An arginine on one of the target's helices stands out at this site, with a lysine beside it and a largely nonpolar patch nearby. The target is a bacterial AB hydrolase-1 domain-containing protein, and the binder was a helical minibinder of 67 residues.

Target sequence: MKIVLVHGWGFHSGVWDALIPHLGDHEFHCIDLGFVRGGPRASNDMPADSLCIGHSFGVMWLLKHGPRPMRALVSIAGFDCLHKYVPKDVLAAMREGMRRNPQEQMRSFWKRGGFAGHEPGGELDTGGLRGGLDWISTWDAGEELKNLGAPVLALAARDDLVAREEMTEAIWGNGVAELHWLESGGHLLPLTHPQWCAEHINRFADDLES

Starting binder: SNYERLKEIAREFMDEEELEEYLKKVEEVVKRGEKKGYTREQVLAFLADALNFAGILPEVVLHKFFA

All structures and binding effects here were computed, and only experiments could confirm them. Each trial was built on and compared with the parent, meaning the best design up to that point.

The first trial combined F13L and H63N. The binder's Phe13, in a loop, had rested against the target's Lys111 and Arg112, and its His63, on the fourth helix, against Arg100. Together the mutations were predicted to weaken binding greatly. No reliable bound arrangement emerged. Flat rings can lie along lysine and arginine side chains, so either loss could have mattered.

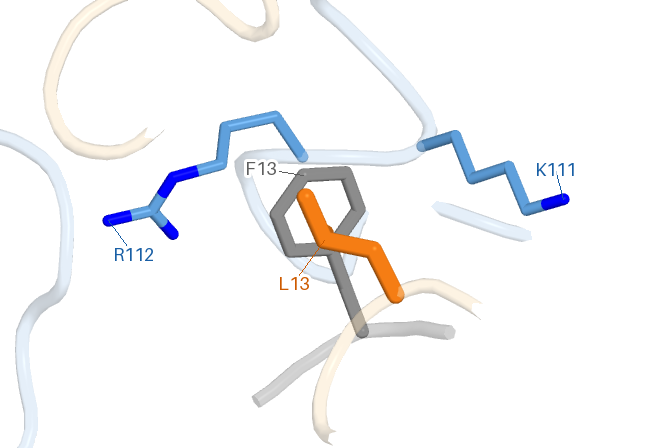
F13L beside the target's Lys111 and Arg112, with the old side chain gray, the new one orange and target residues blue. Here and below, any dashes link polar atoms that lie close in one sampled model; the text counts only contacts that most of the models share.

Next came L57K alone. The binder's loop residue Leu57 had touched the target's Glu104, Gln105 and Ser108, and hydrogen-bonded to Gln105 through its backbone. Modeling suggested that the binder lost a great deal of affinity. It could not be placed with confidence, so there were no contacts to explain why a lysine near a glutamate fared so poorly.

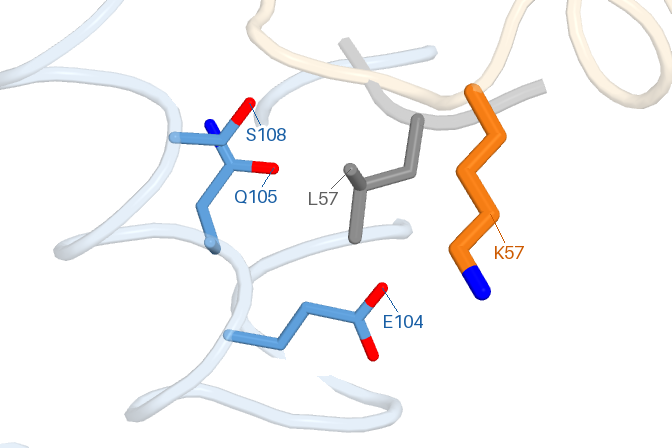
L57K with the target's Glu104, Gln105 and Ser108.

The third trial paired E12I with F53Y. On the binder's first helix, Glu12 had formed salt bridges with the target's Arg112 and Arg164. On its third, Phe53 had nestled among the target's Leu82, Val86, Val90, Leu91 and Met94. In the modeled complex, this variant reduced affinity. Ile12 only grazed Leu161, Tyr53 kept just Val86, and the binder's Leu57 let go of Gln105. Removing a charge partner and bringing a hydroxyl to a greasy pocket were both plausible costs.

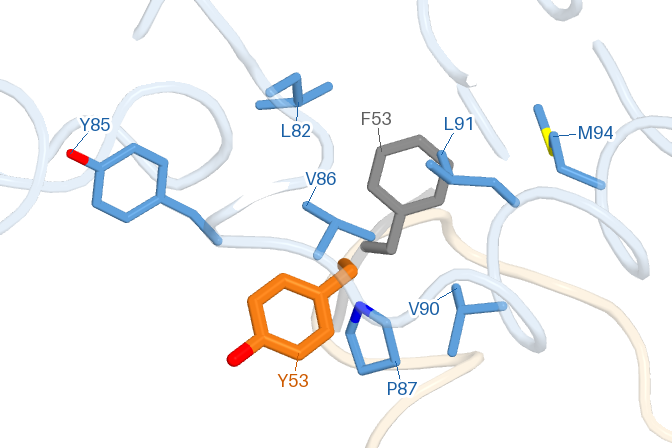
F53Y with target residues including Leu82, Val86, Val90, Leu91 and Met94.

The fourth trial took the starting design and applied L57K with K64A. Leu57 had sat by the target's Glu104, Gln105 and Ser108, while Lys64, on the binder's fourth helix, had leaned on Glu96. The pair made for a much better predicted binder, which became the parent. Lys57 formed a salt bridge with Glu104, and Ala64 still touched Glu96. The binder's Ala54 gained backbone hydrogen bonds to Gln105 and to the backbone of Phe109. In exchange, its Glu12 lost the bridge to Arg164, and its Leu51 and Gly55 lost backbone bonds to Arg112 and Gln105, respectively.

Since L57K alone had fared badly, K64A evidently mattered in this combination, though it was never tried by itself. Perhaps the shorter side chain let the binder settle where Lys57 could reach its partner.

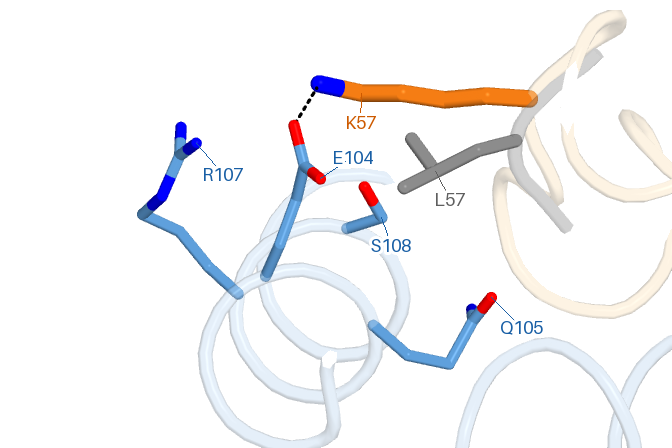
L57K with the target's Glu104, Gln105, Arg107 and Ser108.

L51I and V60G followed. The binder's Leu51, on the third helix, had only brushed the target's Arg112, and its Val60, on the fourth, had covered Glu96 and Gly97. These mutations were computed to weaken binding severely, and the complex had no dependable structure. Glycine removes side-chain contact and tends to loosen helices, while isoleucine's branching near the backbone could also have interfered.

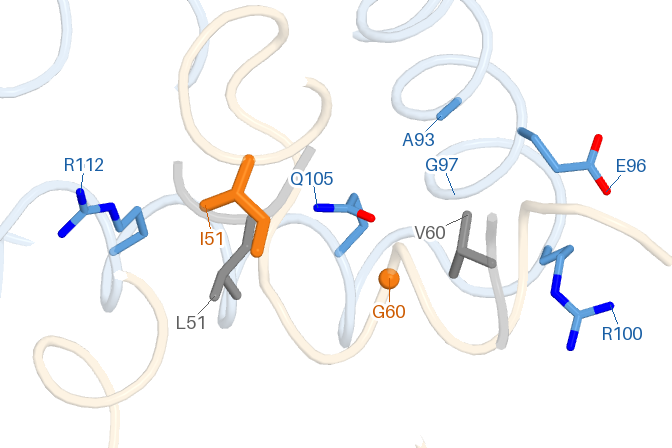
V60G and L51I, laid onto the earlier design's pose, with target residues including Glu96, Gly97 and Arg112.

The sixth trial made F13S and F46Y. Phe13 had lain along the target's Lys111 and Arg112, and Phe46, on the binder's third helix, had contacted Asp89 and Val90. Modeling pointed to a steep loss of affinity, with the binder's position left uncertain. Serine offers little of a ring's surface, but the added hydroxyl on Tyr46 could have contributed too.

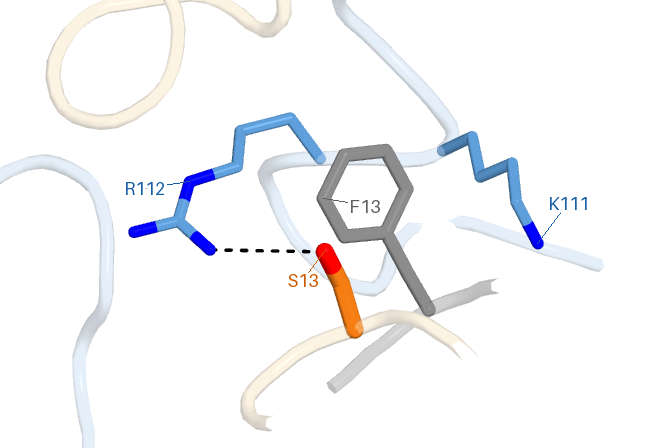
F13S beside the target's Lys111 and Arg112.

F13W then changed only that binder ring next to the target's Lys111 and Arg112. It was predicted to be strongly affinity-reducing. Trp13 still met both residues and made a backbone hydrogen bond to Lys111, so the contacts did not explain the drop. The larger ring may simply have fitted less comfortably.

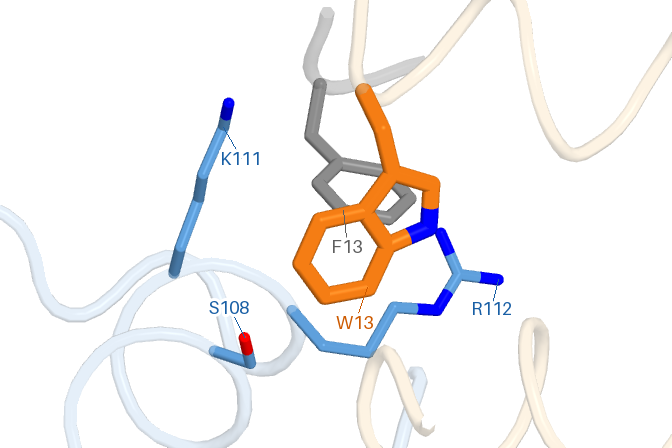
F13W with the target's Ser108, Lys111 and Arg112.

E18N altered the binder's second helix, where Glu18 had formed a salt bridge with the target's Lys111. It made for a far worse binder in the calculations. Asn18 held no lasting contact with the target. Being shorter and neutral, it presumably lacked both the reach and the charge to hold the lysine.

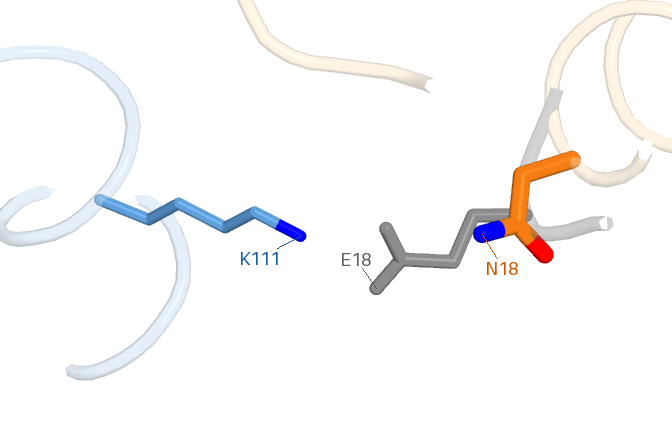
E18N with the target's Lys111.

The ninth trial was F46L, at the binder position whose ring had touched the target's Asp89 and Val90. This mutation was predicted to strengthen binding, and it was carried forward. Leu46 contacted only Asp89, so the gain did not come from reaching more target residues. A smaller nonpolar side chain may have sat more easily there.

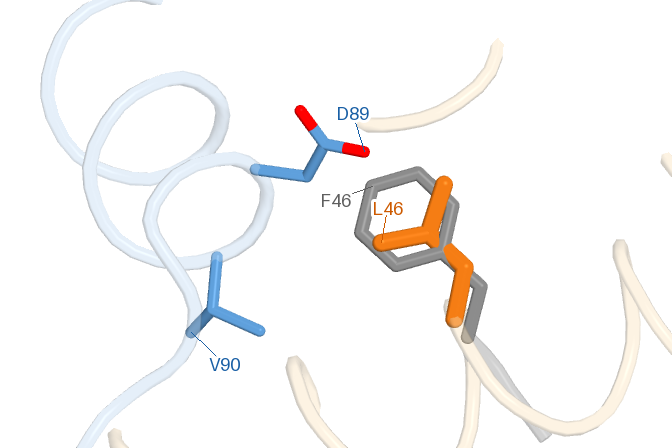
F46L with the target's Asp89 and Val90.

I9E and F65R came next. Ile9, on the binder's first helix, had made glancing contact with the target's Arg112, and Phe65, on the fourth, had spread over Asp89, Ala92 and Ala93. Modeling suggested a large fall in affinity. Arg65 formed a salt bridge with Asp89 but left both alanines, although the binder's Ala64 picked up Ala93. Glu9 still only skimmed Arg112, and the binder's Asn52 lost its backbone bond to Arg112 and its hydrogen bond to Arg164. The new bridge apparently could not repay the lost nonpolar contact, or a charge at position 9 disturbed its neighbors.

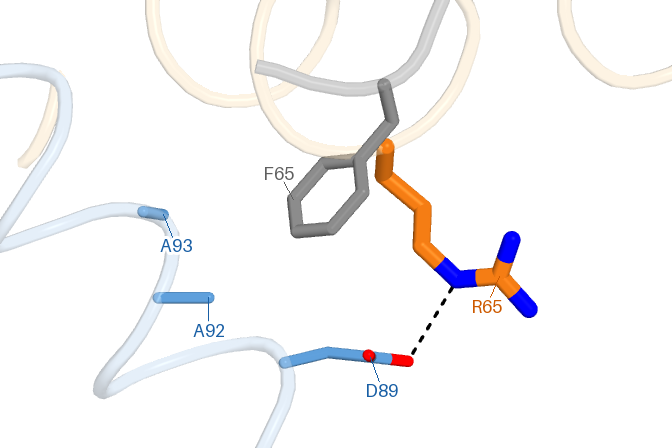
F65R with the target's Asp89, Ala92 and Ala93.

The eleventh trial joined E18Q and L51V. The binder's Glu18 had paired with the target's Lys111, while Leu51 had scarcely reached Arg112. The variant was computed to reduce affinity sharply, and no trustworthy complex was obtained. Glutamine keeps glutamate's length without its charge, so the result agreed with E18N, though the valine could have shared the blame.

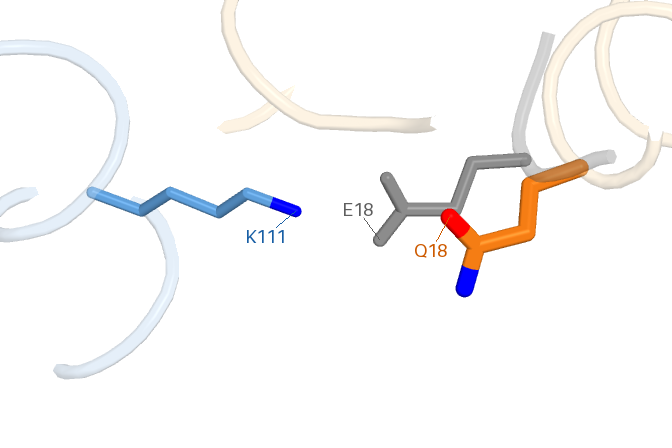
E18Q, laid onto the earlier design's pose, with the target's Lys111.

E12Q and N52D were then tried together. The binder's Glu12 had a salt bridge to the target's Arg112, and Asn52, on the third helix, had hydrogen-bonded to Arg112 and Arg164. The pair made for a better predicted binder and became the parent. Gln12 hydrogen-bonded to Arg112, while Asp52 engaged both arginines through salt bridges and backbone hydrogen bonds. In effect, the negative charge had moved to a spot that served both, and a neutral Gln12 may have avoided crowding two acids together. Neither mutation was tested alone.

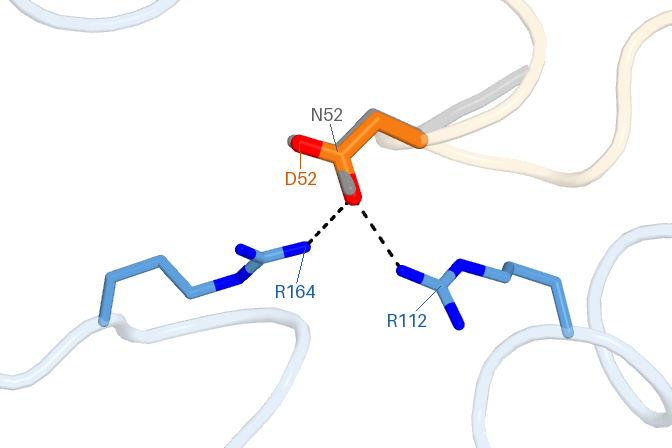
N52D with the target's Arg112 and Arg164.

A64M lengthened the binder side chain that had touched the target's Glu96. It was predicted to weaken binding. Met64 kept Glu96 and added Ala92, but the binder's Phe65 lost Ala92 and its Lys57 lost the bridge to Glu104. Even relieving a like-charge approach between the binder's Glu59 and Glu104 did not compensate. As with the earlier lysine, a long residue at 64 seemed to sit poorly with Lys57.

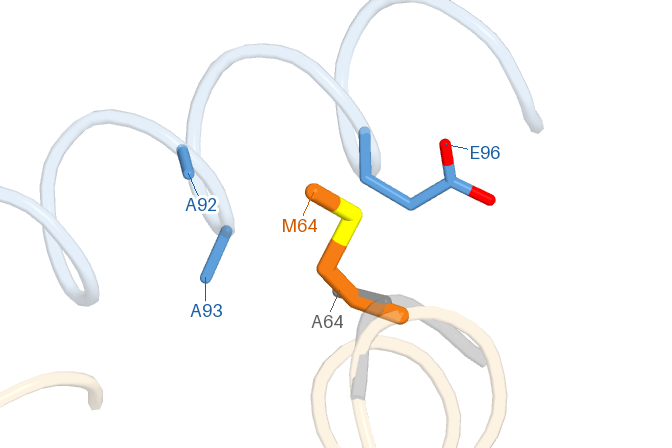
A64M with the target's Ala92, Ala93 and Glu96.

K57H replaced the binder lysine that had leaned on and bridged to the target's Glu104. Modeling suggested that much affinity was lost, and no convincing placement was found. Histidine is shorter and mostly uncharged at neutral pH, so it probably could not sustain the bridge this parent used.

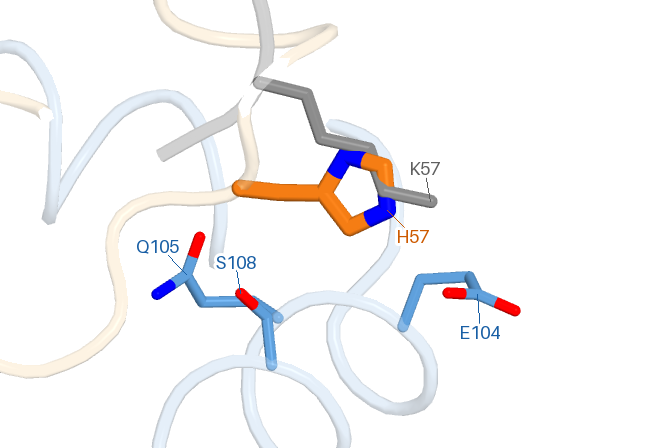
K57H with the target's Glu104, Gln105 and Ser108.

The fifteenth trial combined Q12E and A50W. The binder's Gln12 had hydrogen-bonded to the target's Arg112, and Ala50, on the third helix, had lightly touched Val90. The computed effect was a major reduction in affinity, with the bound structure unresolved. Tryptophan may have been too bulky, or the restored Glu12 may have repelled the binder's own Asp52.

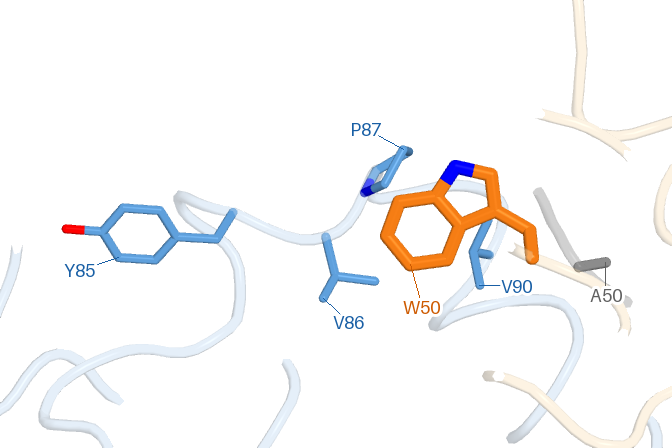
A50W with the target's Tyr85, Val86, Pro87 and Val90.

Another trial paired I9P with F13L. The binder's Ile9 had just reached the target's Arg112, while Phe13 had rested on Lys111 and Arg112, with a backbone hydrogen bond to Lys111. These made for a worse binder in the model. Pro9 had no stable target contact, and Leu13 only grazed Lys111. The binder's Gln12 lost its hydrogen bond to Arg112, Asp52 its bridge to Arg112, and Glu18 its bridge to Lys111. Asp52 and Phe53 newly touched the target's Leu161 and Val162, respectively, and the binder's Arg5 came unfavorably near Arg164. A proline-distorted helix, the missing ring, or both could have caused this shift.

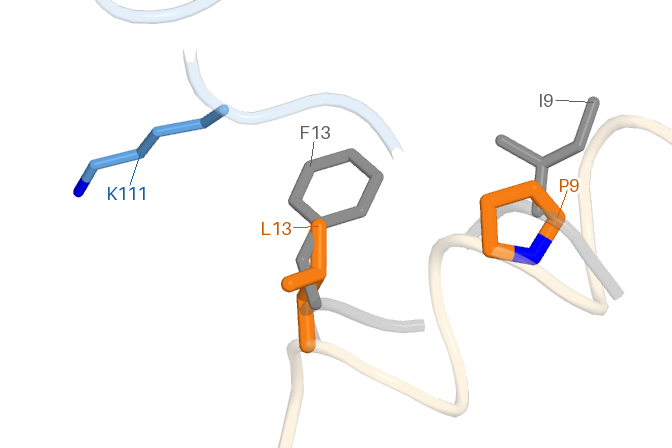
F13L and I9P with the target's Lys111, the old binder laid onto the new pose.

The best design was therefore the one from the twelfth trial, carrying E12Q, F46L, N52D, L57K and K64A. It was predicted to bind far better than the start, with a confidently modeled interface.

Final binder: SNYERLKEIARQFMDEEELEEYLKKVEEVVKRGEKKGYTREQVLALLADALDFAGIKPEVVLHAFFA

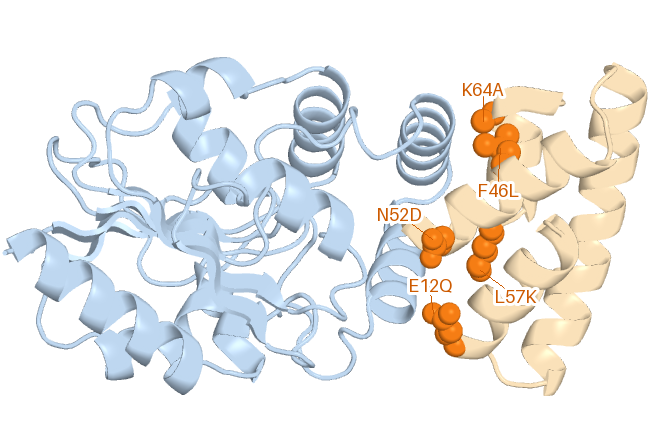
The whole final complex, with the target pale blue, the binder pale orange and side chains that differ from the start as orange spheres.

At the target's basic patch, the predictions favored a binder with Asp52 engaging Arg112 and Arg164, a neutral Gln12 alongside, an acidic Glu18 for Lys111, and phenylalanine at 13. Along the more nonpolar stretch, the preferred design kept Phe53 in the pocket running from the target's Leu82 to Met94, Ile56 against Ala93 and Met94, and Phe65 over Ala92 and Ala93, with leucine at 46 beside Asp89. The binder's Ala54 backbone bonded to Gln105 and Phe109, while its Val60 covered Glu96 and Gly97 and its His63 met Arg100. Lys57 was favored opposite the target's Glu104, but only with the small Ala64.

The clearest changes to avoid, by these predictions, were tryptophan at 13, asparagine at 18, histidine at 57, and a long side chain at 64 alongside Lys57. Polar replacements at 53 or 65, bulk at 50, branching near the backbone at 51, and proline or glycine in the helices also looked unfavorable, though each was seen only with a second mutation.